Interviewer: The target is a restriction endonuclease type IV Mrr domain-containing protein from a Candidatus Bathyarchaeota archaeon.

Target sequence: MSEAFLKRAIKRYFEGLGFKVSLKRIRLGNSEIDGEATSQNGTKIALEIKSYNDDIVRGLGQLCEALAFGYDKAFLVTTIRKAKKIDQTTFKHYGWKLI

Starting minibinder: MEAEINRLIARLEELAAEADPDGGRSPASRRRERARFRRAARVYRRLYALYRRLRRDGDRRGARRLARRIFRAMERVMGHPLSPRDSAELERLA

Here is the predicted structure of the unmutated complex.
């Protein structure tokens, strides 16, 4: 599954819910995130997008720093296939959307 | 290495327990929460270095176990799941 396909799916999903979505990298000090979703009332969600081969653990720090920079929520978004690997070895509570 | 991992995870758990009761709703609460997240990011970086060492050493089971601990602790620090549980949660935020 290509990164471009995943980004299109994520953008379509969040826009369908009413968010304004930007999937251009955003610099946050010495870190960066893959994008953001903003609600009409100004709620800002940081998005870190992980494809099949990405380092999931590295993304956790990026999400925490997004909250330190003033984002209201910070989500890790990945494929169902990658999430199943994590669930088998790492986490039972991860939810994700793959559209 | 295990003792250092345990100390750092305990530090993240302490930071999670120090979540501001106002939840960032006032300017003062927001400042305290941002500082807490910065401190958590510093602790996370040390844990990430240890995680990378386990991977370099070929200890895949140890690295996966540490990744699980880091994920749980960071979720608690952040006070929300790392991914939304369903579309209804996102609709409320929209």
């Amino acid at each position: 599954m290509s990164e471009a396909f995943l980004k299109r799916a994520i953008k379509r999903y969040f826009e369908g819910l009413g968010f304004k979505v930007s999937l251009k990298r955003i610099r946050l000090g010495n870190s960066e995130i893959d994008g953001e979703a903003t609600s009409q009332n100004g709620t800002k969600i940081a998005l870190e997008i992980k494809s099949y081969n990405d380092d999931i653990v590295r993304g956790l720090g990026q999400l925490c720093e997004a909250l330190a920079f003033g984002y209201d929520k910070a989500f890790l978004v990945t494929t169902i296939r990658k999430a199943k690997k994590i669930d088998q070895t790492t986490f039972k509570h991860y939810g994700w959307k793959l559209i | 290495m295990e003792a250092e991992i345990n100390r750092l995870i305990a530090r993240l758990e302490e930071l999670a327990a120090e979540a501001d009761p106002d939840g960032g709703r006032s300017p003062a609460s927001r400042r305290r929460e941002r500082a807490r997240f910065r401190r958590a990011a510093r602790v996370y970086r040390r844990l990430y270095a240890l995680y990378r060492r386990l991977r370099r050493d070929g200890d895949r089971r140890g690295a996966r176990r540490l990744a699980r601990r880091i994920f749980r602790a960071m979720e608690r620090v952040m006070g929300h799941p790392l991914s939304p549980r369903d579309s209804a949660e996102l609709e409320r935020l929209a």

Designer: Every structure and outcome here is a model's prediction, with no experimental measurement behind it.

Interviewer: What does the first trial, binder mutation L82→F, do?

Designer: It is predicted to be neutral. This loop residue keeps its backbone hydrogen bond to target L76 and its contact with L60. The ring also reaches L63, to no evident benefit.

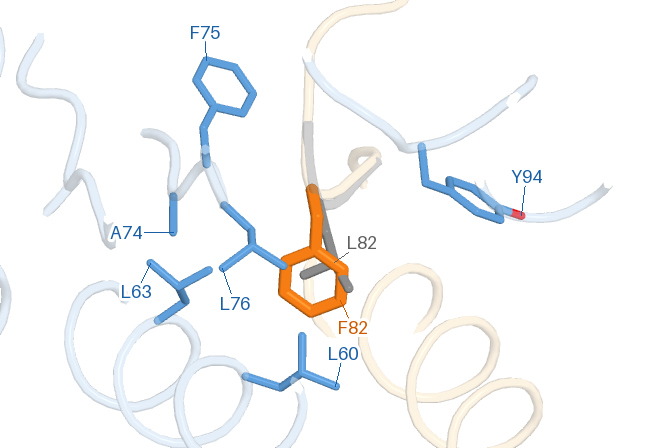
L82→F near target L60, L63 and L76, with the old side chain gray, the new one orange and target residues blue. Dashes in these pictures mark polar contacts in a single prediction; the text follows the consensus of the predictions, so the two can differ.

Interviewer: And R64→L/F71→E, in helix 3?

Designer: Computed binding holds level. Position 64 has no steady target contact either way. F71 lies against target I56, L60, L76, F91 and Y94, whereas glutamate keeps only L60. Charge seems ill suited to that greasy patch, but one mutation could mask the other.

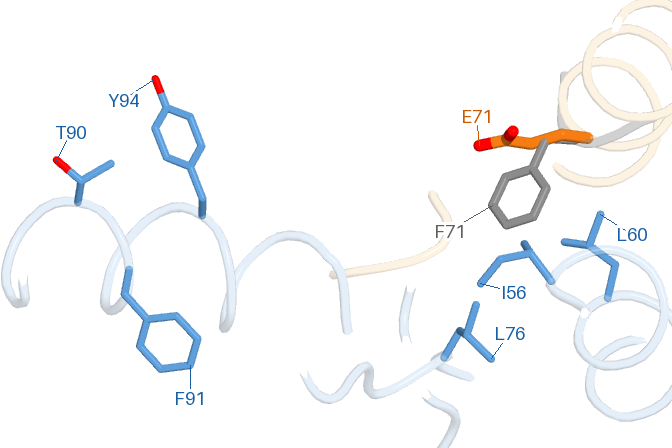
F71→E with target I56, L60, L76, F91 and Y94.

Interviewer: What about L82→M/L93→Q?

Designer: No change in affinity is expected. Methionine adds contacts with target L63 and Y94. In helix 4, glutamine trades side-chain contact with target T43 for a backbone hydrogen bond to it.

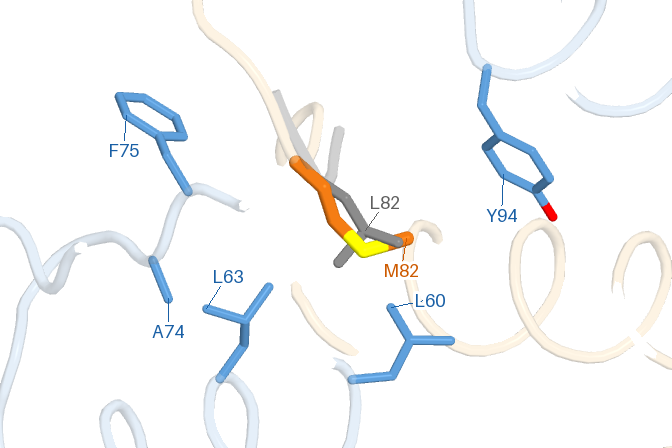
L82→M beside target L60, L63 and Y94.

Interviewer: F37→M, in helix 2?

Designer: Predicted neutral. Methionine covers target C64, L67 and A68 just as phenylalanine does, so an aromatic ring appears unnecessary.

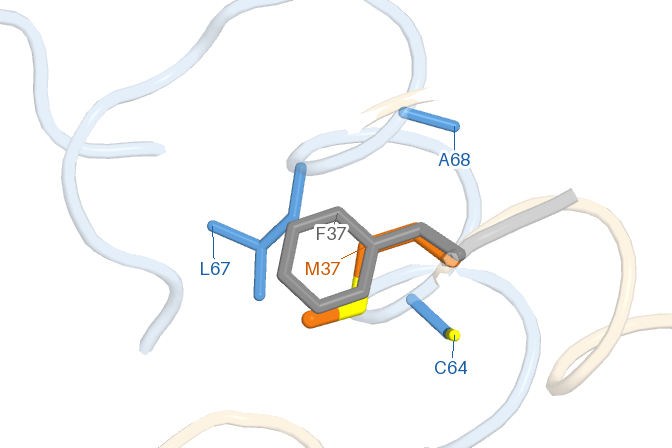
F37→M against target C64, L67 and A68.

Interviewer: How does A40→L/I70→N fare?

Designer: It is expected to hurt. Leucine presses against target C64, which alanine only grazes, while position 70 stays at the fringe of V57 and L60. The binder shifts, its Y44 losing target V57 and its Y48 losing a hydrogen bond to D55. Crowding at 40 or polarity at 70 could be responsible.

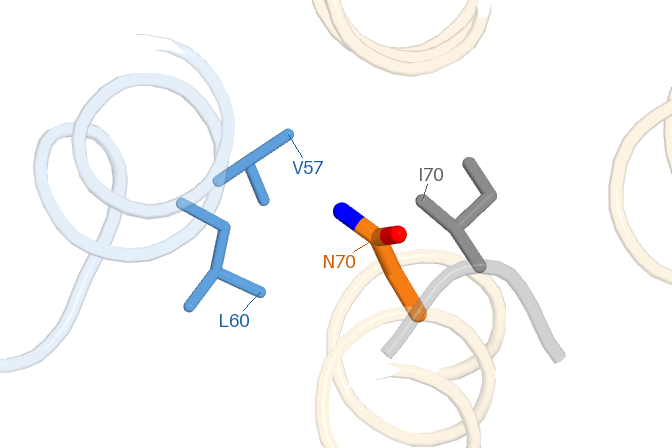
I70→N near target V57 and L60.

Interviewer: And F71→L/L93→Q?

Designer: Computed binding stays about the same. Leucine retains only target L60 and F91. Glutamine keeps the backbone hydrogen bond to target S39 but leaves K73. The starting sequence remains the working design.

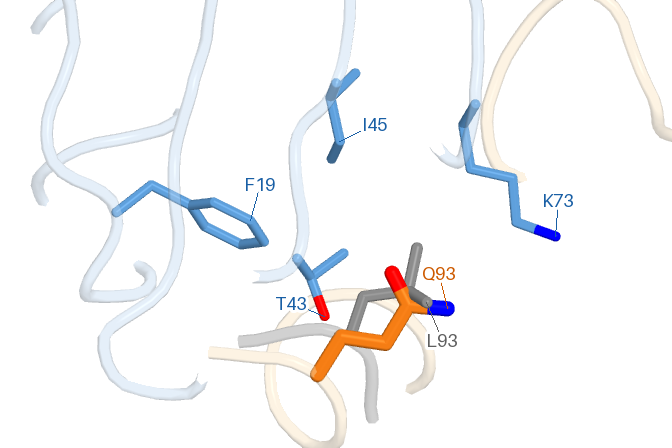
L93→Q with target F19, T43, I45 and K73.

Interviewer: What does R64→L do alone?

Designer: Computed binding goes up, and this becomes the working design. Neither side chain holds a steady target contact, so contacts don't explain the gain. It does suggest that F71→E cancels a benefit in the earlier pair.

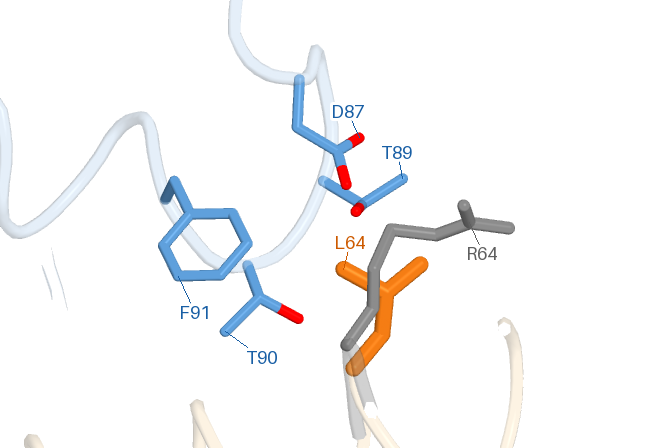
R64→L with target D87, T89, T90 and F91.

Interviewer: Next, A41→N/M74→K?

Designer: The pair is expected to reduce affinity sharply. In helix 2, position 41 moves from target E65 to a hydrogen bond with G61's backbone, and binder R45 loses its salt bridge to E65. In helix 3, lysine bonds to target L60's backbone but puts a charge where methionine meets L60 and C64. Either the lost bridge or that charge could be costly.

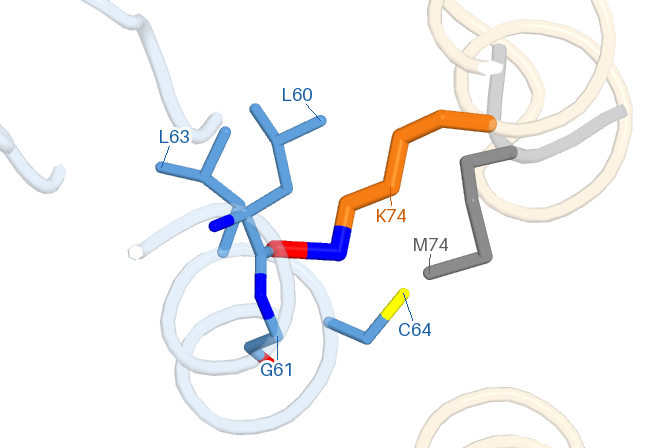
M74→K among target L60, G61, L63 and C64.

Interviewer: What about H80→Q?

Designer: The model sees no real difference. In this loop, glutamine gives up target F75 but preserves contact with K73 and the hydrogen bond to A74's backbone, which may matter more.

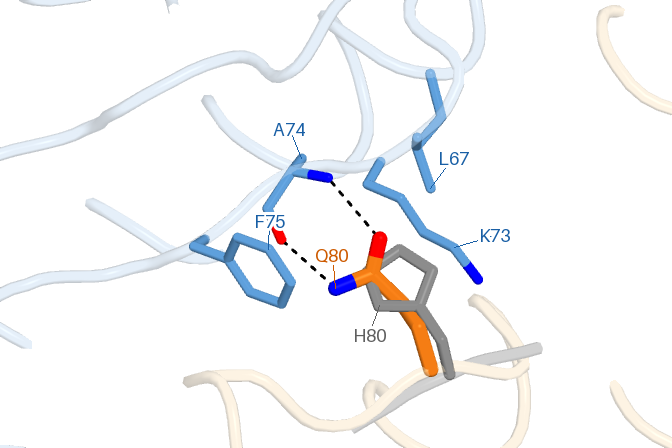
H80→Q beside target K73, A74 and F75.

Interviewer: And F37→A/L64→V?

Designer: That design is less likely to bind, by the model. Alanine reaches target C64 but not L67 or A68, and valine merely brushes K85 and I86. Lost hydrophobic coverage is a plausible cause, though the pair also removes the helpful leucine.

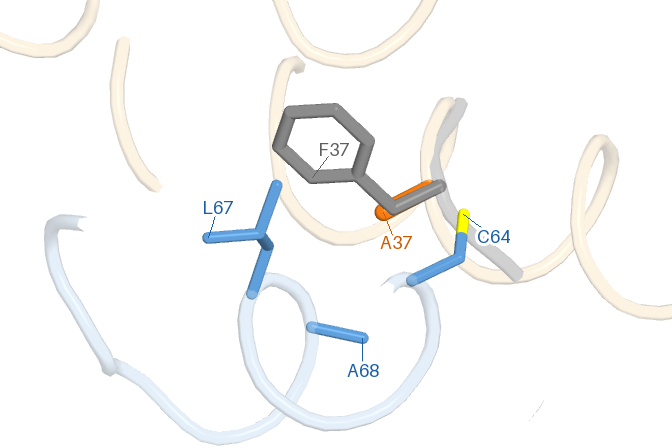
F37→A with target C64, L67 and A68.

Interviewer: What happens with A40→Y?

Designer: Computed binding goes down steeply. Tyrosine lies against target C64, while binder F37 loses C64, R34 loses A68, and Y44 loses its hydrogen bond to R58's backbone. A new salt bridge from binder E89 to target K73 doesn't compensate. As with leucine here, I infer that bulk disturbs how helix 2 sits.

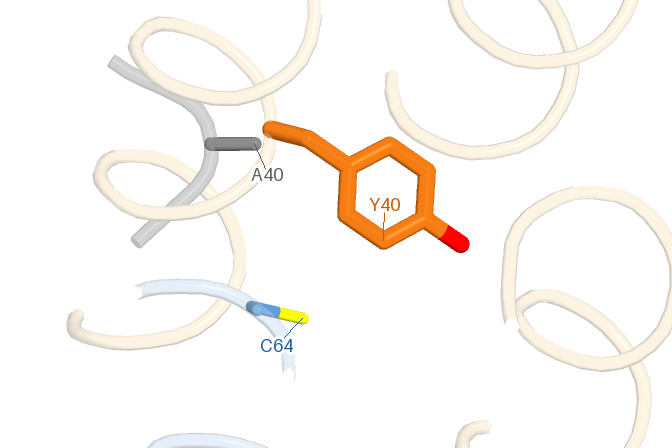
A40→Y next to target C64.

Interviewer: How about Y44→H/H80→Y?

Designer: It is predicted to be beneficial, and both mutations join L64 in the working design. In helix 2, tyrosine hydrogen-bonds to the backbone of target V57 and R58; the smaller histidine bonds to V57 and G61 instead. Y80 keeps the A74 hydrogen bond and rests against target K73 and F75. Meanwhile, binder L82 lets go of target L60 and L76. Histidine may fit the target helix more closely, but neither mutation can be credited alone.

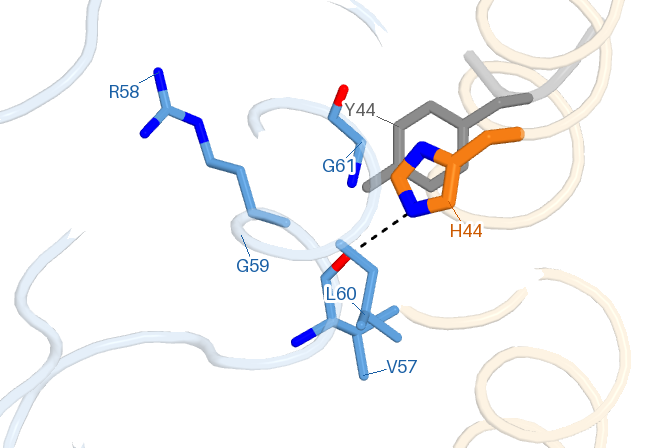
Y44→H along target V57, R58, L60 and G61.

Interviewer: From there, L82→A/S87→P?

Designer: Computed binding is essentially unchanged. Alanine gives up leucine's contact with target I99 and restores the backbone hydrogen bond to L76. Proline, also in the loop, leaves target L17 and only skims Y13. These trades may offset each other.

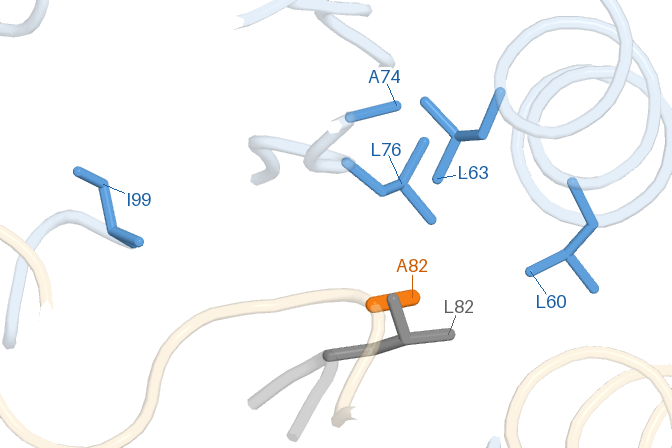
L82→A with target L60, L76 and I99.

Interviewer: And A28→E/S83→N?

Designer: It is expected neither to help nor to hurt. Position 28, in helix 2, makes no lasting target contact either way. In the loop, asparagine keeps serine's hydrogen bond to target D87, adds one to K97 and touches I99, without evident reward.

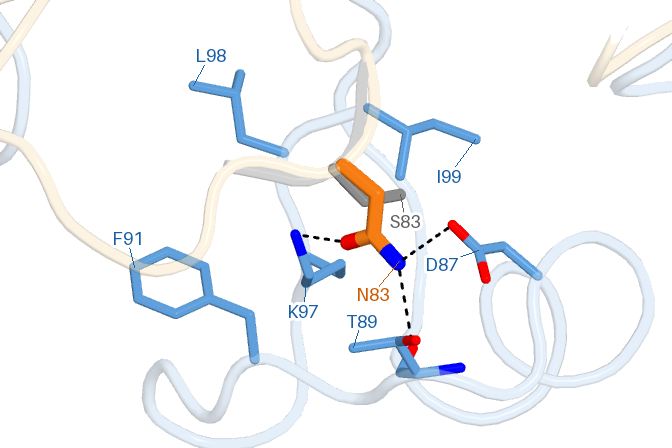
S83→N near target D87, K97 and I99.

Interviewer: What does F37→V do?

Designer: It is expected to reduce affinity. Valine touches target L67 and A68 but misses C64. Taken with the methionine and alanine results, this suggests the side chain must be long enough to span that patch.

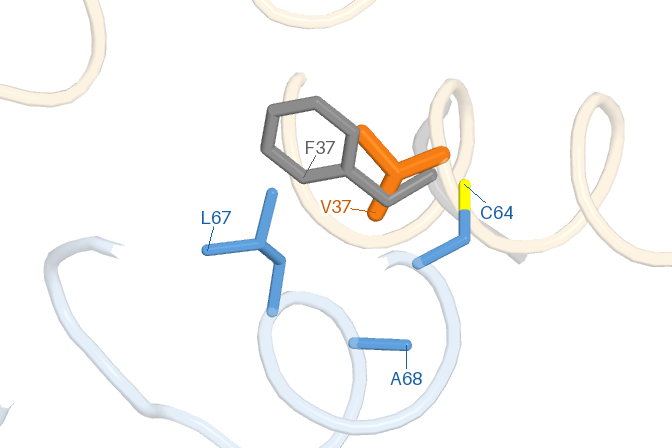
F37→V facing target C64, L67 and A68.

Interviewer: What about S83→N/S87→P together?

Designer: The predicted effect is neutral. Asparagine preserves the hydrogen bond to target D87, and proline again exchanges L17 for a glancing touch on Y13. Binder E75 ends up near the like-charged D87, with no net penalty apparent.

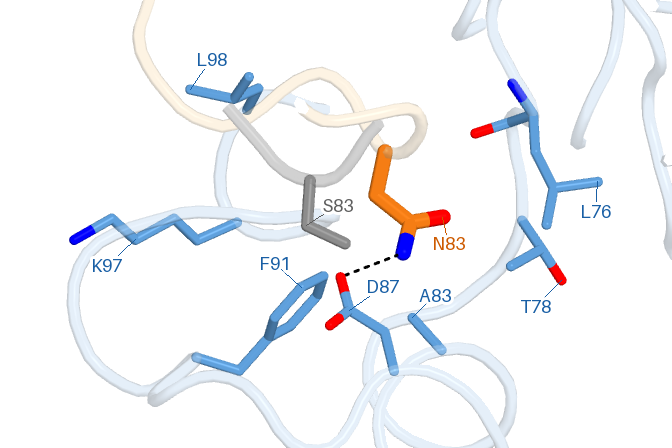
S83→N with target D87, F91 and K97.

Interviewer: And A41→R?

Designer: Computed binding barely moves. Where alanine simply touches target E65, arginine forms a salt bridge with it and a hydrogen bond to G61's backbone. The cost of shielding a charge from water may offset those gains. Since a large residue is tolerated here, size at 41 alone is unlikely to explain the A41→N/M74→K result.

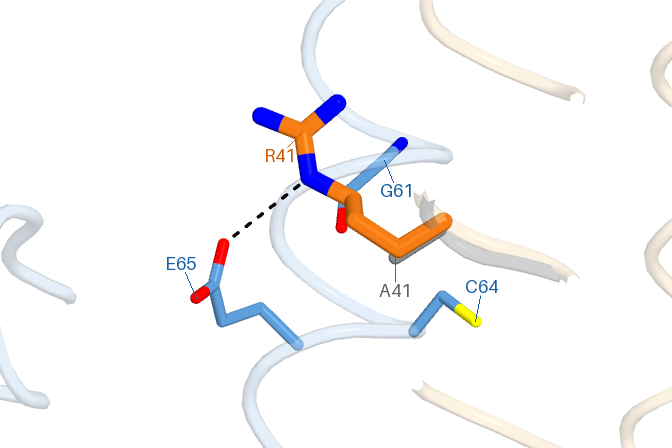
A41→R beside target G61, C64 and E65.

Interviewer: Which design comes out best overall?

Designer: The one carrying Y44→H/R64→L/H80→Y. By the model, it is far more likely to bind than the start, and its interface is predicted with confidence.

Final sequence: MEAEINRLIARLEELAAEADPDGGRSPASRRRERARFRRAARVHRRLYALYRRLRRDGDRRGALRLARRIFRAMERVMGYPLSPRDSAELERLA

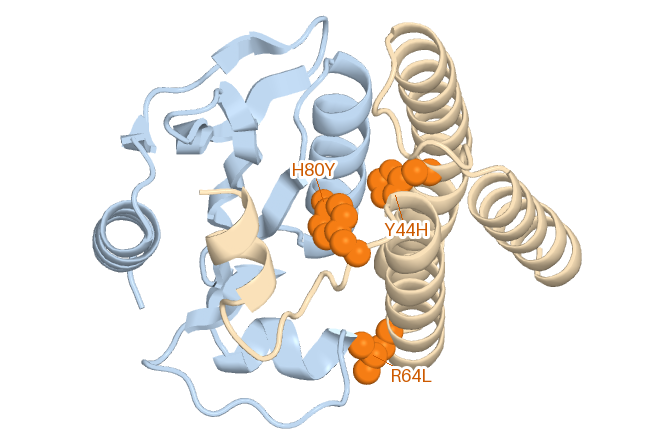
The final complex, with the target pale blue, the binder pale orange and side chains that differ from the start as orange spheres.

Interviewer: So what does this target want from a binder?

Designer: The predictions favor a close fit along the target helix from V57 to A68. Binder position 37 needs a long hydrophobic side chain, phenylalanine or methionine, across target C64, L67 and A68, with binder M74 and M78 alongside. Position 40 does best as alanine. Binder R45 pairs with target E65, and Y48 hydrogen-bonds to target D55, though neither is varied directly.

Histidine at 44 and tyrosine at 80, both bonding to the target's backbone, are favored as a pair. So is leucine over arginine at 64, which in the final model touches target K85. Binder F71 covers target L60, I86 and I99, and binder L90 sits against target Y13, F14, L17 and F75. Positions 82, 83, 87 and 93 appear tolerant, and extra contacts there bring no predicted gain.

The predictions argue against bulk at 40 and short side chains at 37. They also caution against asparagine at 41 or 70 and lysine at 74, although each appears only alongside another mutation.